The target was a phosphonate transporter from Pseudomonadota.

Target sequence: MQNISHALETLTNEQLNSLDFGVIGFDDEGMVKVYNAYESKVAGLSLESVIDADLFNSVAPCMNNFMVAQKIEDAIDESSELDEIMDYVLTLKMKPTRVKLRLLSSTQLTYSYVLILRS

Starting nanobody, numbered sequentially along the chain: QVQLQESGGGLVQPGGSLRLSCAASGLTDSINPMSWYRQAPGKERELVATTMNKSPTVQYADSVKGRFTISRDNAKNTVSLQMNSLKPEDTAVYYCNLYIVDLLNPAEYWGQGTQVTVSS

Backbone model:
């Protein structure tokens, strides 16, 4: 079983901060609850400014579209499972960056996740 | 492919010590927590201790804190569990677990298990 979402919810904050990709976890209302050090550094946003902020309207509006936000919102609304990897262009700080995103949502998880792998 | 090789189990008297070892082969340069779990008869498998290759942080189950020490040799990809002051309640099959925390290709591996029996 490929189970990265369960691994993410068992890691400590220090272990999450050791990962070499970005981790953003958020609740069903879209409020950020998990934000690891890798993402904080590359996005240039502090943990304090991001925790409890609206992910798709404030923290990462470049993902507020039908390819990312809508897919996750639909999975949450339908109580369905989502685990999808896609190529994406991230425009945080107005700098286009090619990434791979992994979108995770499940009724068995505390949060939904967007994982961000920068080349 | 990743393979895990456990060793070091056995029979020991209460208050004694054992050292378990788990060697991983086939690893890439991914972030990989390695853990010890145990399962006593009739009970669910439980986490005993965990560590990882890119952080000095270790975690222990409350029931073993102060008695067990997990350590990792990154050059050899080996994790060890030093078990001191053993109690009959520590009797279980101990499993080495490795999880590859990789965005594209995550994977989980388990060793075959090694029996630890604490009895007079």
């Amino acid at each position: 079983m490929q189970n990265i979402s369960h691994a993410l919810e068992t890691l400590t904050n220090e272990q999450l901060n050791s990962l070499d990709f970005g981790v953003i976890g958020f609740d069903d209302e879209g409020m950020v609850k998990v934000y690891n050090a890798y993402e904080s550094k590359v996005a240039g946003l502090s943990l304090e400014s991001v925790i409890d902020a609206d992910l798709f309207n404030s923290v990462a509006p470049c993902m507020n579209n039908f390819m990312v936000a809508q897919k996750i919102e639909d999975a949450i609304d339908e109580s369905s499972e989502l685990d999808e990897i896609m190529d994406y262009v991230l425009t945080l700080k107005m700098k286009p960056t090619r990434v791979k995103l992994r979108l995770l949502s499940s009724t068995q998880l505390t949060y939904s996740y967007v994982l961000i792998l920068r080349s | 492919q990743v393979q895990l090789q456990e060793s070091g189990g056995g029979l020991v008297q209460p208050g004694g010590s054992l050292r378990l070892s788990c060697a991983a082969s086939g690893l890439t340069d991914s972030i990989n927590p390695m853990s010890w779990y145990r399962q006593a008869p009739g009970k669910e498998r439980e986490l005993v201790a965990t560590t990882m290759n890119k952080s000095p942080t270790v975690q222990y189950a409350d029931s073993v804190k102060g008695r067990f020490t997990i350590s990792r040799d990154n050059a050899k990809n080996t994790v060890s569990l030093q078990m001191n002051s053993l109690k009959p309640e520590d009797t279980a099959v101990y499993y080495c677990n490795l999880y590859i925390v990789d965005l594209l290709n995550p994977a989980e591996y388990w060793g075959q298990g090694t029996q630890v029996t604490v009895s007079s």

Every structure and binding outcome described here was computed rather than measured.

## Mutant 1: S55Y, L104D and P106D

In the starting nanobody, the first reference, Ser55 in CDR2 grazed target Glu14 and Ser18. In CDR3, Leu104 lay against target Ile85, Lys100 and Leu117, and Pro106 against target Ile4 and Arg102. With S55Y, L104D and P106D, predicted binding moved downward. No reliable pose emerged. Placing carboxylates against greasy side chains may have been costly, but no change was isolated.

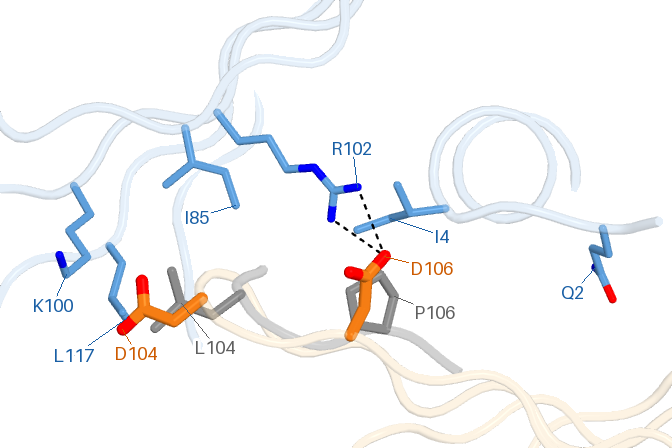
P106D and L104D near target Ile4, Ile85, Lys100, Arg102 and Leu117, with old side chains gray, new ones orange and target residues blue. Here and below, any dashes link polar atoms that lie close in one sampled model; the text counts only contacts that most of the models share.

## Mutant 2: I31V, T57R and L104G

Binder Ile31 in CDR1 touched target Leu19, Thr57 in CDR2 hydrogen-bonded to target Glu14, and Leu104 covered the target's Ile85 patch. Under I31V, T57R and L104G, predicted binding was worse. The mutant could not be placed confidently. Glycine removed a hydrophobic side chain and probably loosened the loop, though either accompanying change could have contributed.

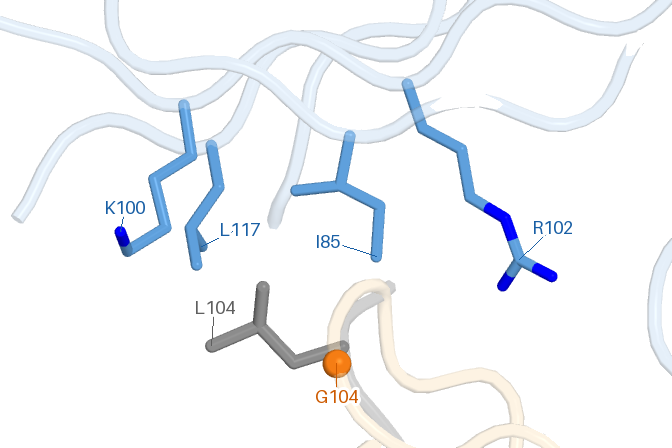
L104G near target Ile85, Lys100, Arg102 and Leu117.

## Mutant 3: P106L

Binder Pro106 rested against target Ile4 and Arg102. With P106L, the modelled complex seemed more loosely bound, and its pose was uncertain. Since leucine is also nonpolar, proline may have mattered for its compact ring and the restraint it placed on CDR3.

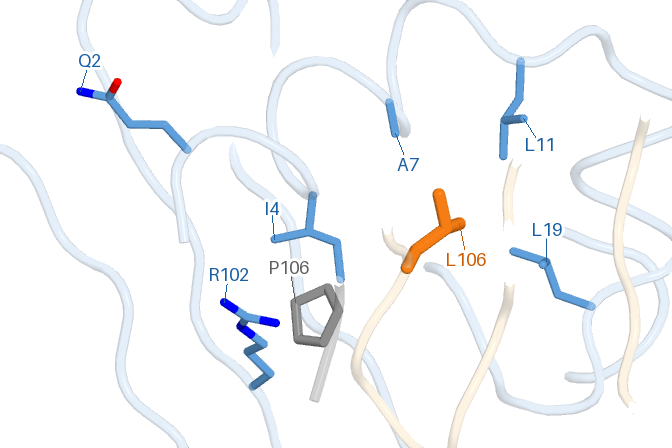
P106L near target Ile4 and Arg102.

## Mutant 4: V101F

Binder Val101 in CDR3 contacted target Leu19 and Phe21. Introducing V101F raised predicted binding, and this mutant became the reference. Phenylalanine reached target Ile4, Ala7, Leu8, Leu11 and Leu19, although binder Pro106 lost touch with target Arg102. The ring probably filled a hydrophobic hollow that valine was too small to span.

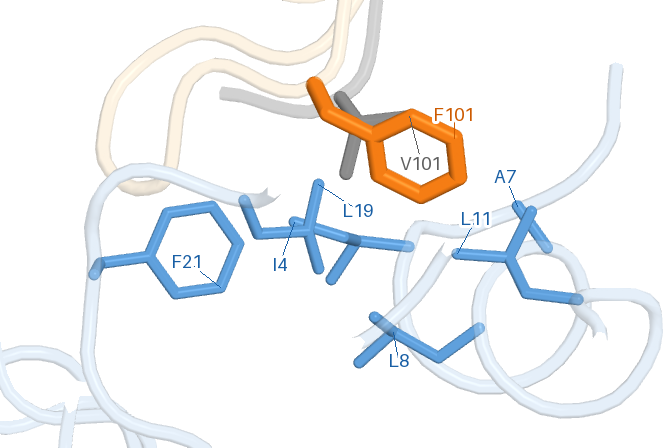
V101F among target Ile4, Ala7, Leu8, Leu11, Leu19 and Phe21.

## Mutant 5: Y99F

Binder Tyr99 in CDR3 lay on target Ala7 and hydrogen-bonded to the backbone of target Ile4. Y99F was likely a wash for predicted binding, so the reference stood. Phenylalanine gave up the bond but packed against both residues. Elsewhere, binder Ile31 met target Asp20, and binder Gln59 engaged target Thr10 and Thr12. The hydroxyl appeared dispensable while the ring remained.

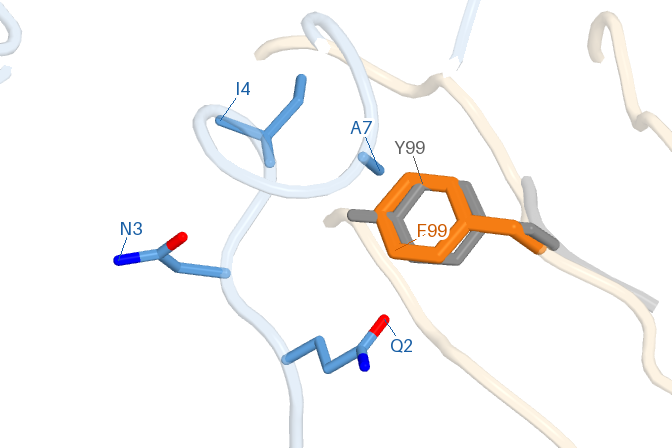
Y99F beside target Ile4 and Ala7.

## Mutant 6: P106Y

In the reference, binder Pro106 touched only target Ile4. P106Y sent predicted binding sharply downward. No dependable pose was available to explain why, but a bulky ring on a freer backbone may have disrupted the turn of CDR3.

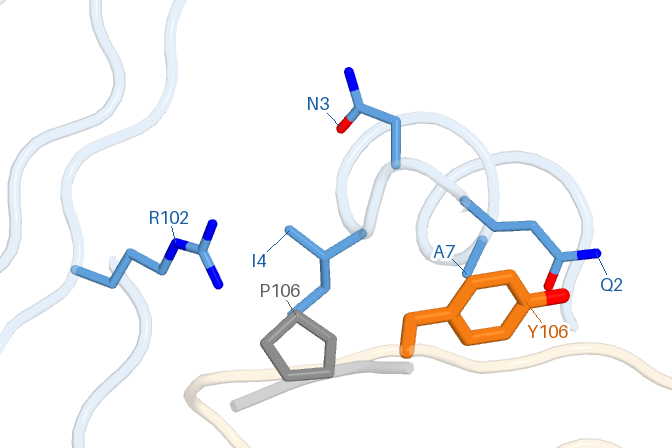
P106Y near target Gln2, Ile4 and Arg102.

## Mutant 7: I31P

Binder Ile31 leaned on target Leu19. Under I31P, predicted binding was better, and the change was carried forward. Proline kept that contact and added target Asp20, while binder Ser55 and Gln59 settled against target Gln15 and Thr12, respectively. The ring may have steadied CDR1 in a shape suited to this edge of the site.

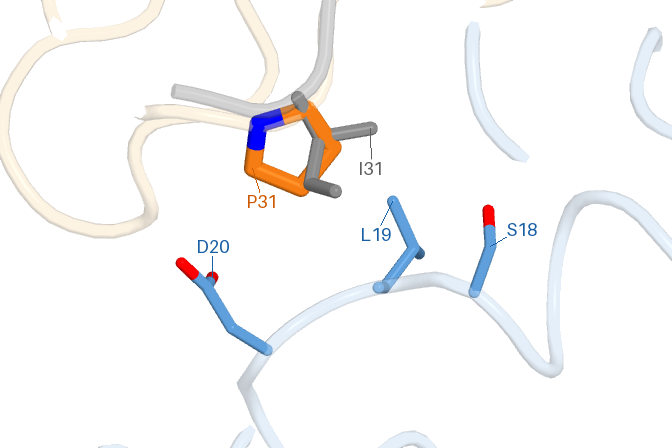
I31P beside target Leu19 and Asp20.

## Mutant 8: P33S, T57D and E108N

Binder Pro33 in CDR1 had no persistent target contact, and Thr57 only brushed target Thr12, Glu14 and Gln15. Binder Glu108 in CDR3 lay against target Gln2 and hydrogen-bonded to it through its own backbone. With P33S, T57D and E108N, the modelled complex seemed much more tightly bound, and all three were kept.

Binder Asp57 hydrogen-bonded to target Thr12, packed against Glu14 and used its backbone to bond to Gln15. Binder Asn108 bonded to the backbone of target Met1, while Ser33 made no lasting contact. The backbone of binder Thr50 also gained a bond to target Gln15, whereas binder Gln59 lost one. This rearranged polar network plausibly helped, but the credit could not be divided among the changes.

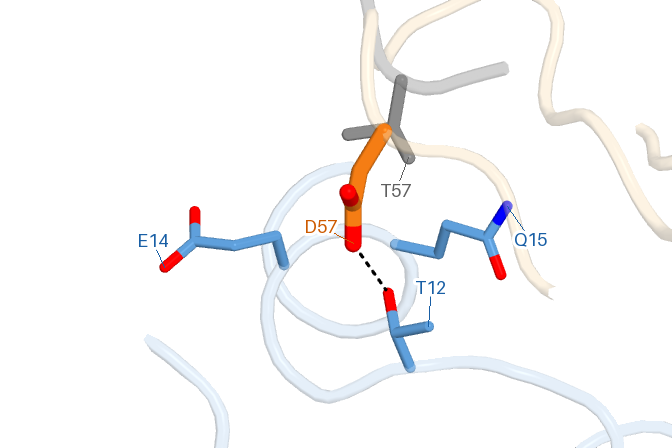
T57D beside target Thr12, Glu14 and Gln15.

## Mutant 9: D57W

Binder Asp57 held hydrogen bonds to target Thr12 and Gln15 and touched Glu14. Introducing D57W greatly lowered predicted binding. Tryptophan lay against all three residues but made neither bond, and binder Ser55 slipped off target Gln15. This polar stretch apparently rewarded well-placed hydrogen bonds more than bulk.

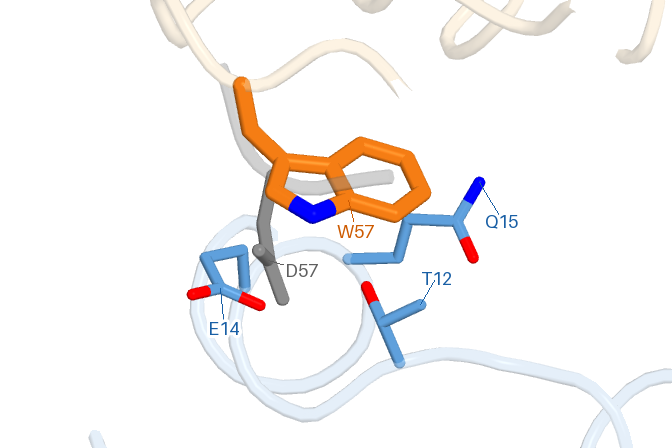
D57W beside target Thr12, Glu14 and Gln15.

## Mutant 10: Y99R

Binder Tyr99 covered target Ile4 and Ala7 and bonded to the Ile4 backbone. Y99R was likely a major setback for predicted binding. Arginine barely reached target Met1 and Ala7, and binder Gln59 replaced Thr50 in bonding to target Gln15. Given that phenylalanine was tolerated, the probable cause was the exchange of a flat ring for a flexible, charged chain on a nonpolar surface.

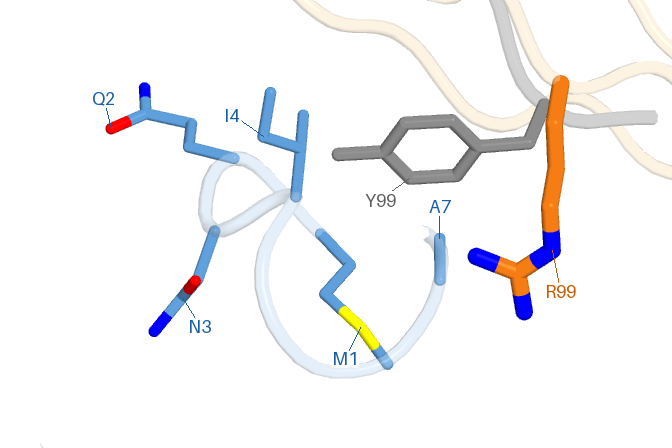
Y99R near target Met1, Ile4 and Ala7.

## Mutant 11: P106M

Binder Pro106 still sat against target Ile4. With P106M, predicted binding went steeply downward. Methionine retained Ile4 and added target Phe21, but the bond from binder Thr50 to target Gln15 disappeared. Extra packing did not compensate, which again suggested that proline's contribution was loop shape.

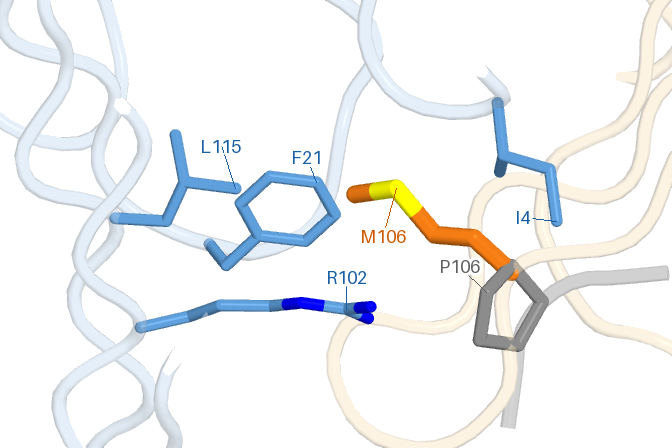
P106M near target Ile4 and Phe21.

## Mutant 12: Q59N

Binder Gln59 in CDR2 rested on target Thr12. Under Q59N, predicted binding was better, giving a new reference. Asparagine preserved that contact and hydrogen-bonded to the backbone of target Thr10. Shorter by one methylene, it probably presented its amide at a suitable distance with less flexibility to lose.

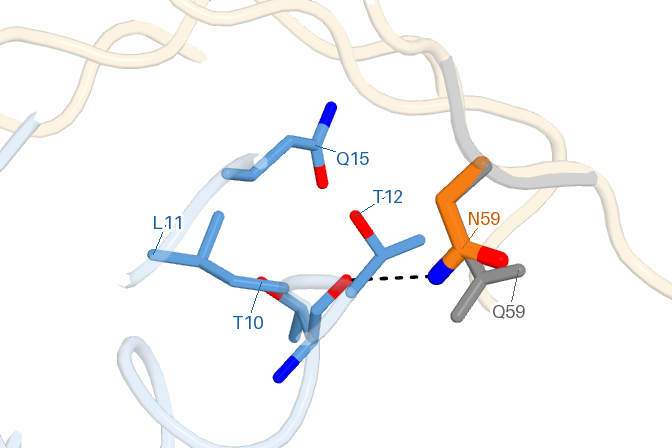
Q59N beside target Thr10 and Thr12.

## Mutant 13: M52H

Binder Met52 in CDR2 packed against target Leu11 and Gln15. With M52H, the modelled complex seemed far more loosely bound. Histidine kept Gln15 and hydrogen-bonded to target Ser18 but left Leu11, and binder Pro31 lost target Asp20. An exposed hydrogen bond, which must compete with water, was probably a poor exchange for methionine's pliable nonpolar contact.

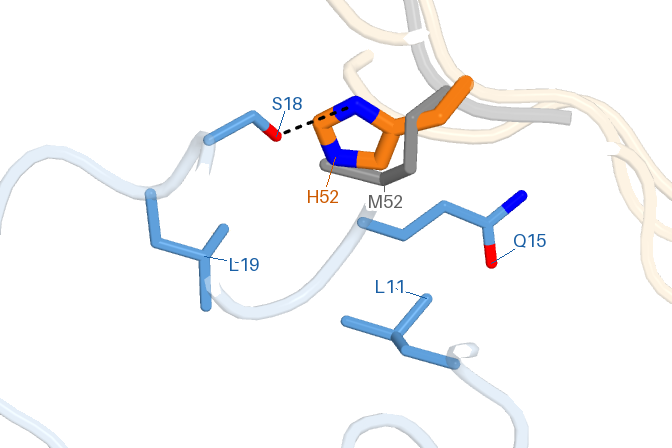
M52H near target Leu11, Gln15 and Ser18.

## Mutant 14: T50D, T51Q and F101Y

In CDR2, the Thr50 backbone bonded to target Gln15, which Thr51 skimmed. Binder Phe101 nestled among target Ala7, Leu8, Leu11, Leu19 and Phe21. Introducing T50D, T51Q and F101Y lowered predicted binding considerably. Binder Asp50 merely grazed target Gln15, Gln51 had no stable contact, and Tyr101 lost target Phe21. Binder Asp57 lost its bond to target Gln15, and Asn59 disengaged. A disturbed CDR2, a hydroxyl in the hydrophobic hollow, or both could have been responsible.

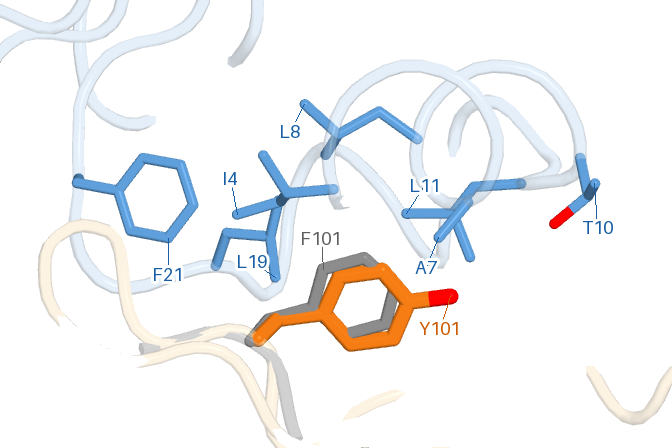
F101Y among target Ala7, Leu8, Leu11, Leu19 and Phe21.

## Mutant 15: Y99E, L103I and L104M

Binder Tyr99 engaged target Ile4 and Ala7, and Leu104 touched target Ile85, Lys100 and Leu117. Binder Leu103 packed against target Phe21, Arg102, Leu115, Ile116 and Leu117, with its backbone bonded to Arg102. Together, Y99E, L103I and L104M were likely a setback for predicted binding. Binder Ile103 and Met104 preserved their predecessors' contacts, whereas Glu99 retained only target Ala7. Loss of the aromatic ring was the natural suspect, although subtler misfits at the other positions could not be excluded.

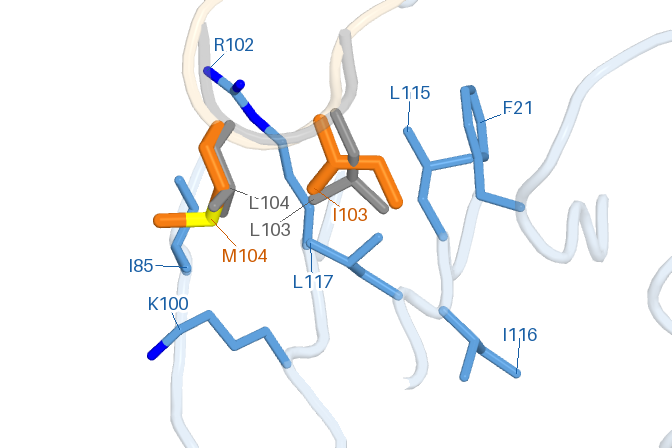
L103I and L104M near target Phe21, Ile85, Lys100, Arg102, Leu115 and Leu117.

## Mutant 16: Y99F

In the current reference, binder Tyr99 still lay on target Ile4 and Ala7 and bonded to the Ile4 backbone. Y99F moved predicted binding in neither direction and was not adopted. Phenylalanine contacted target Asn3, Ile4 and Ala7, again suggesting that ring packing could suffice without the hydrogen bond.

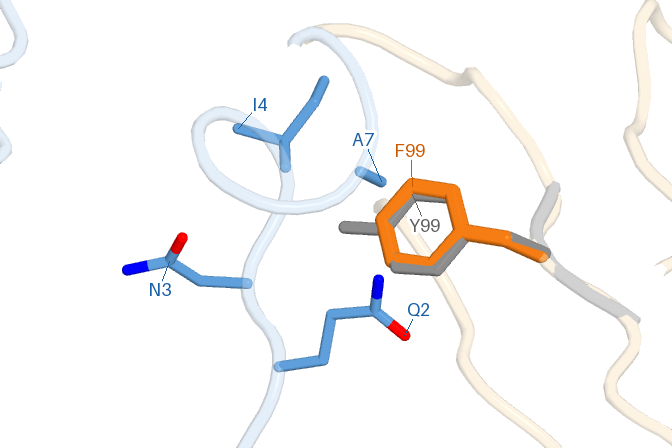
Y99F beside target Asn3, Ile4 and Ala7.

## Mutant 17: T51L

Binder Thr51 made only glancing contact with target Gln15. Under T51L, predicted binding was far worse. Leucine's contact was equally faint. Binder Asp57 gained packing against target Thr12, but binder Pro31 lost target Asp20 and binder Phe101 lost target Phe21. These shifts hardly explained so large a decline; threonine may have supported the shape of CDR2.

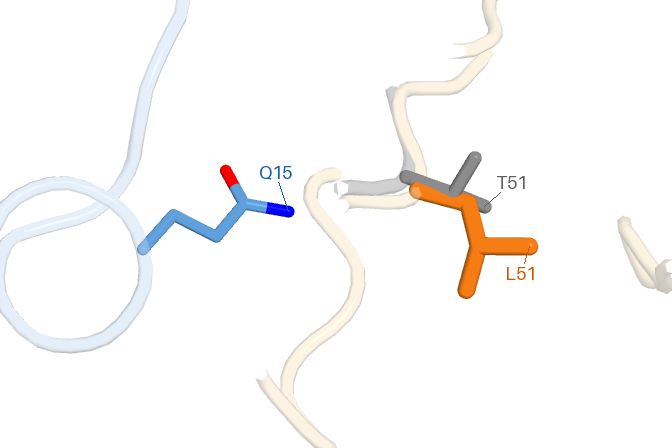
T51L near target Gln15.

## What the target wanted

The best design was mutant 12, which carried I31P, P33S, T57D, Q59N, V101F and E108N and was predicted to bind far better than the starting nanobody.

Final sequence: QVQLQESGGGLVQPGGSLRLSCAASGLTDSPNSMSWYRQAPGKERELVATTMNKSPDVNYADSVKGRFTISRDNAKNTVSLQMNSLKPEDTAVYYCNLYIFDLLNPANYWGQGTQVTVSS

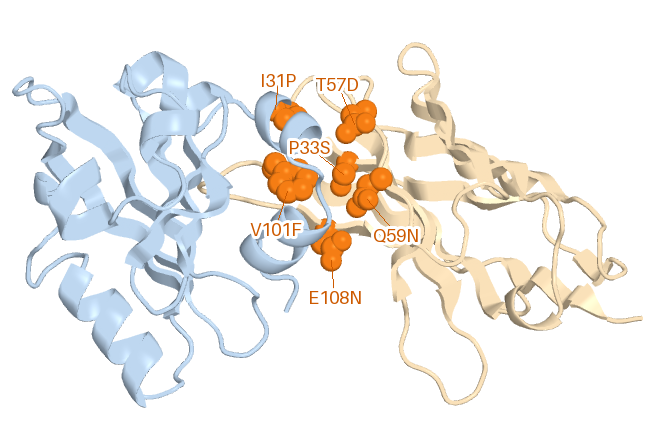
The final complex, with the target pale blue, the binder pale orange and side chains that differ from the start as orange spheres.

The predictions favored a hydrophobic CDR3. Binder Phe101 filled the hollow around target Leu8, Leu11 and Leu19, and tyrosine or phenylalanine at binder position 99 covered target Ile4 and Ala7. Binder Leu103 and Leu104 lay across the target's strands, though neither was changed alone. Proline was preferred at binder positions 31 and 106, probably for loop shape.

In CDR2, the predictions favored short polar side chains, Asp57 and Asn59, against the target stretch from Thr10 to Gln15, with nonpolar Met52 reaching target Leu11. They argued against replacing binder Pro106, putting charge at position 99, adding bulk at 51 or 57, or trading the packing of Met52 for a hydrogen bond.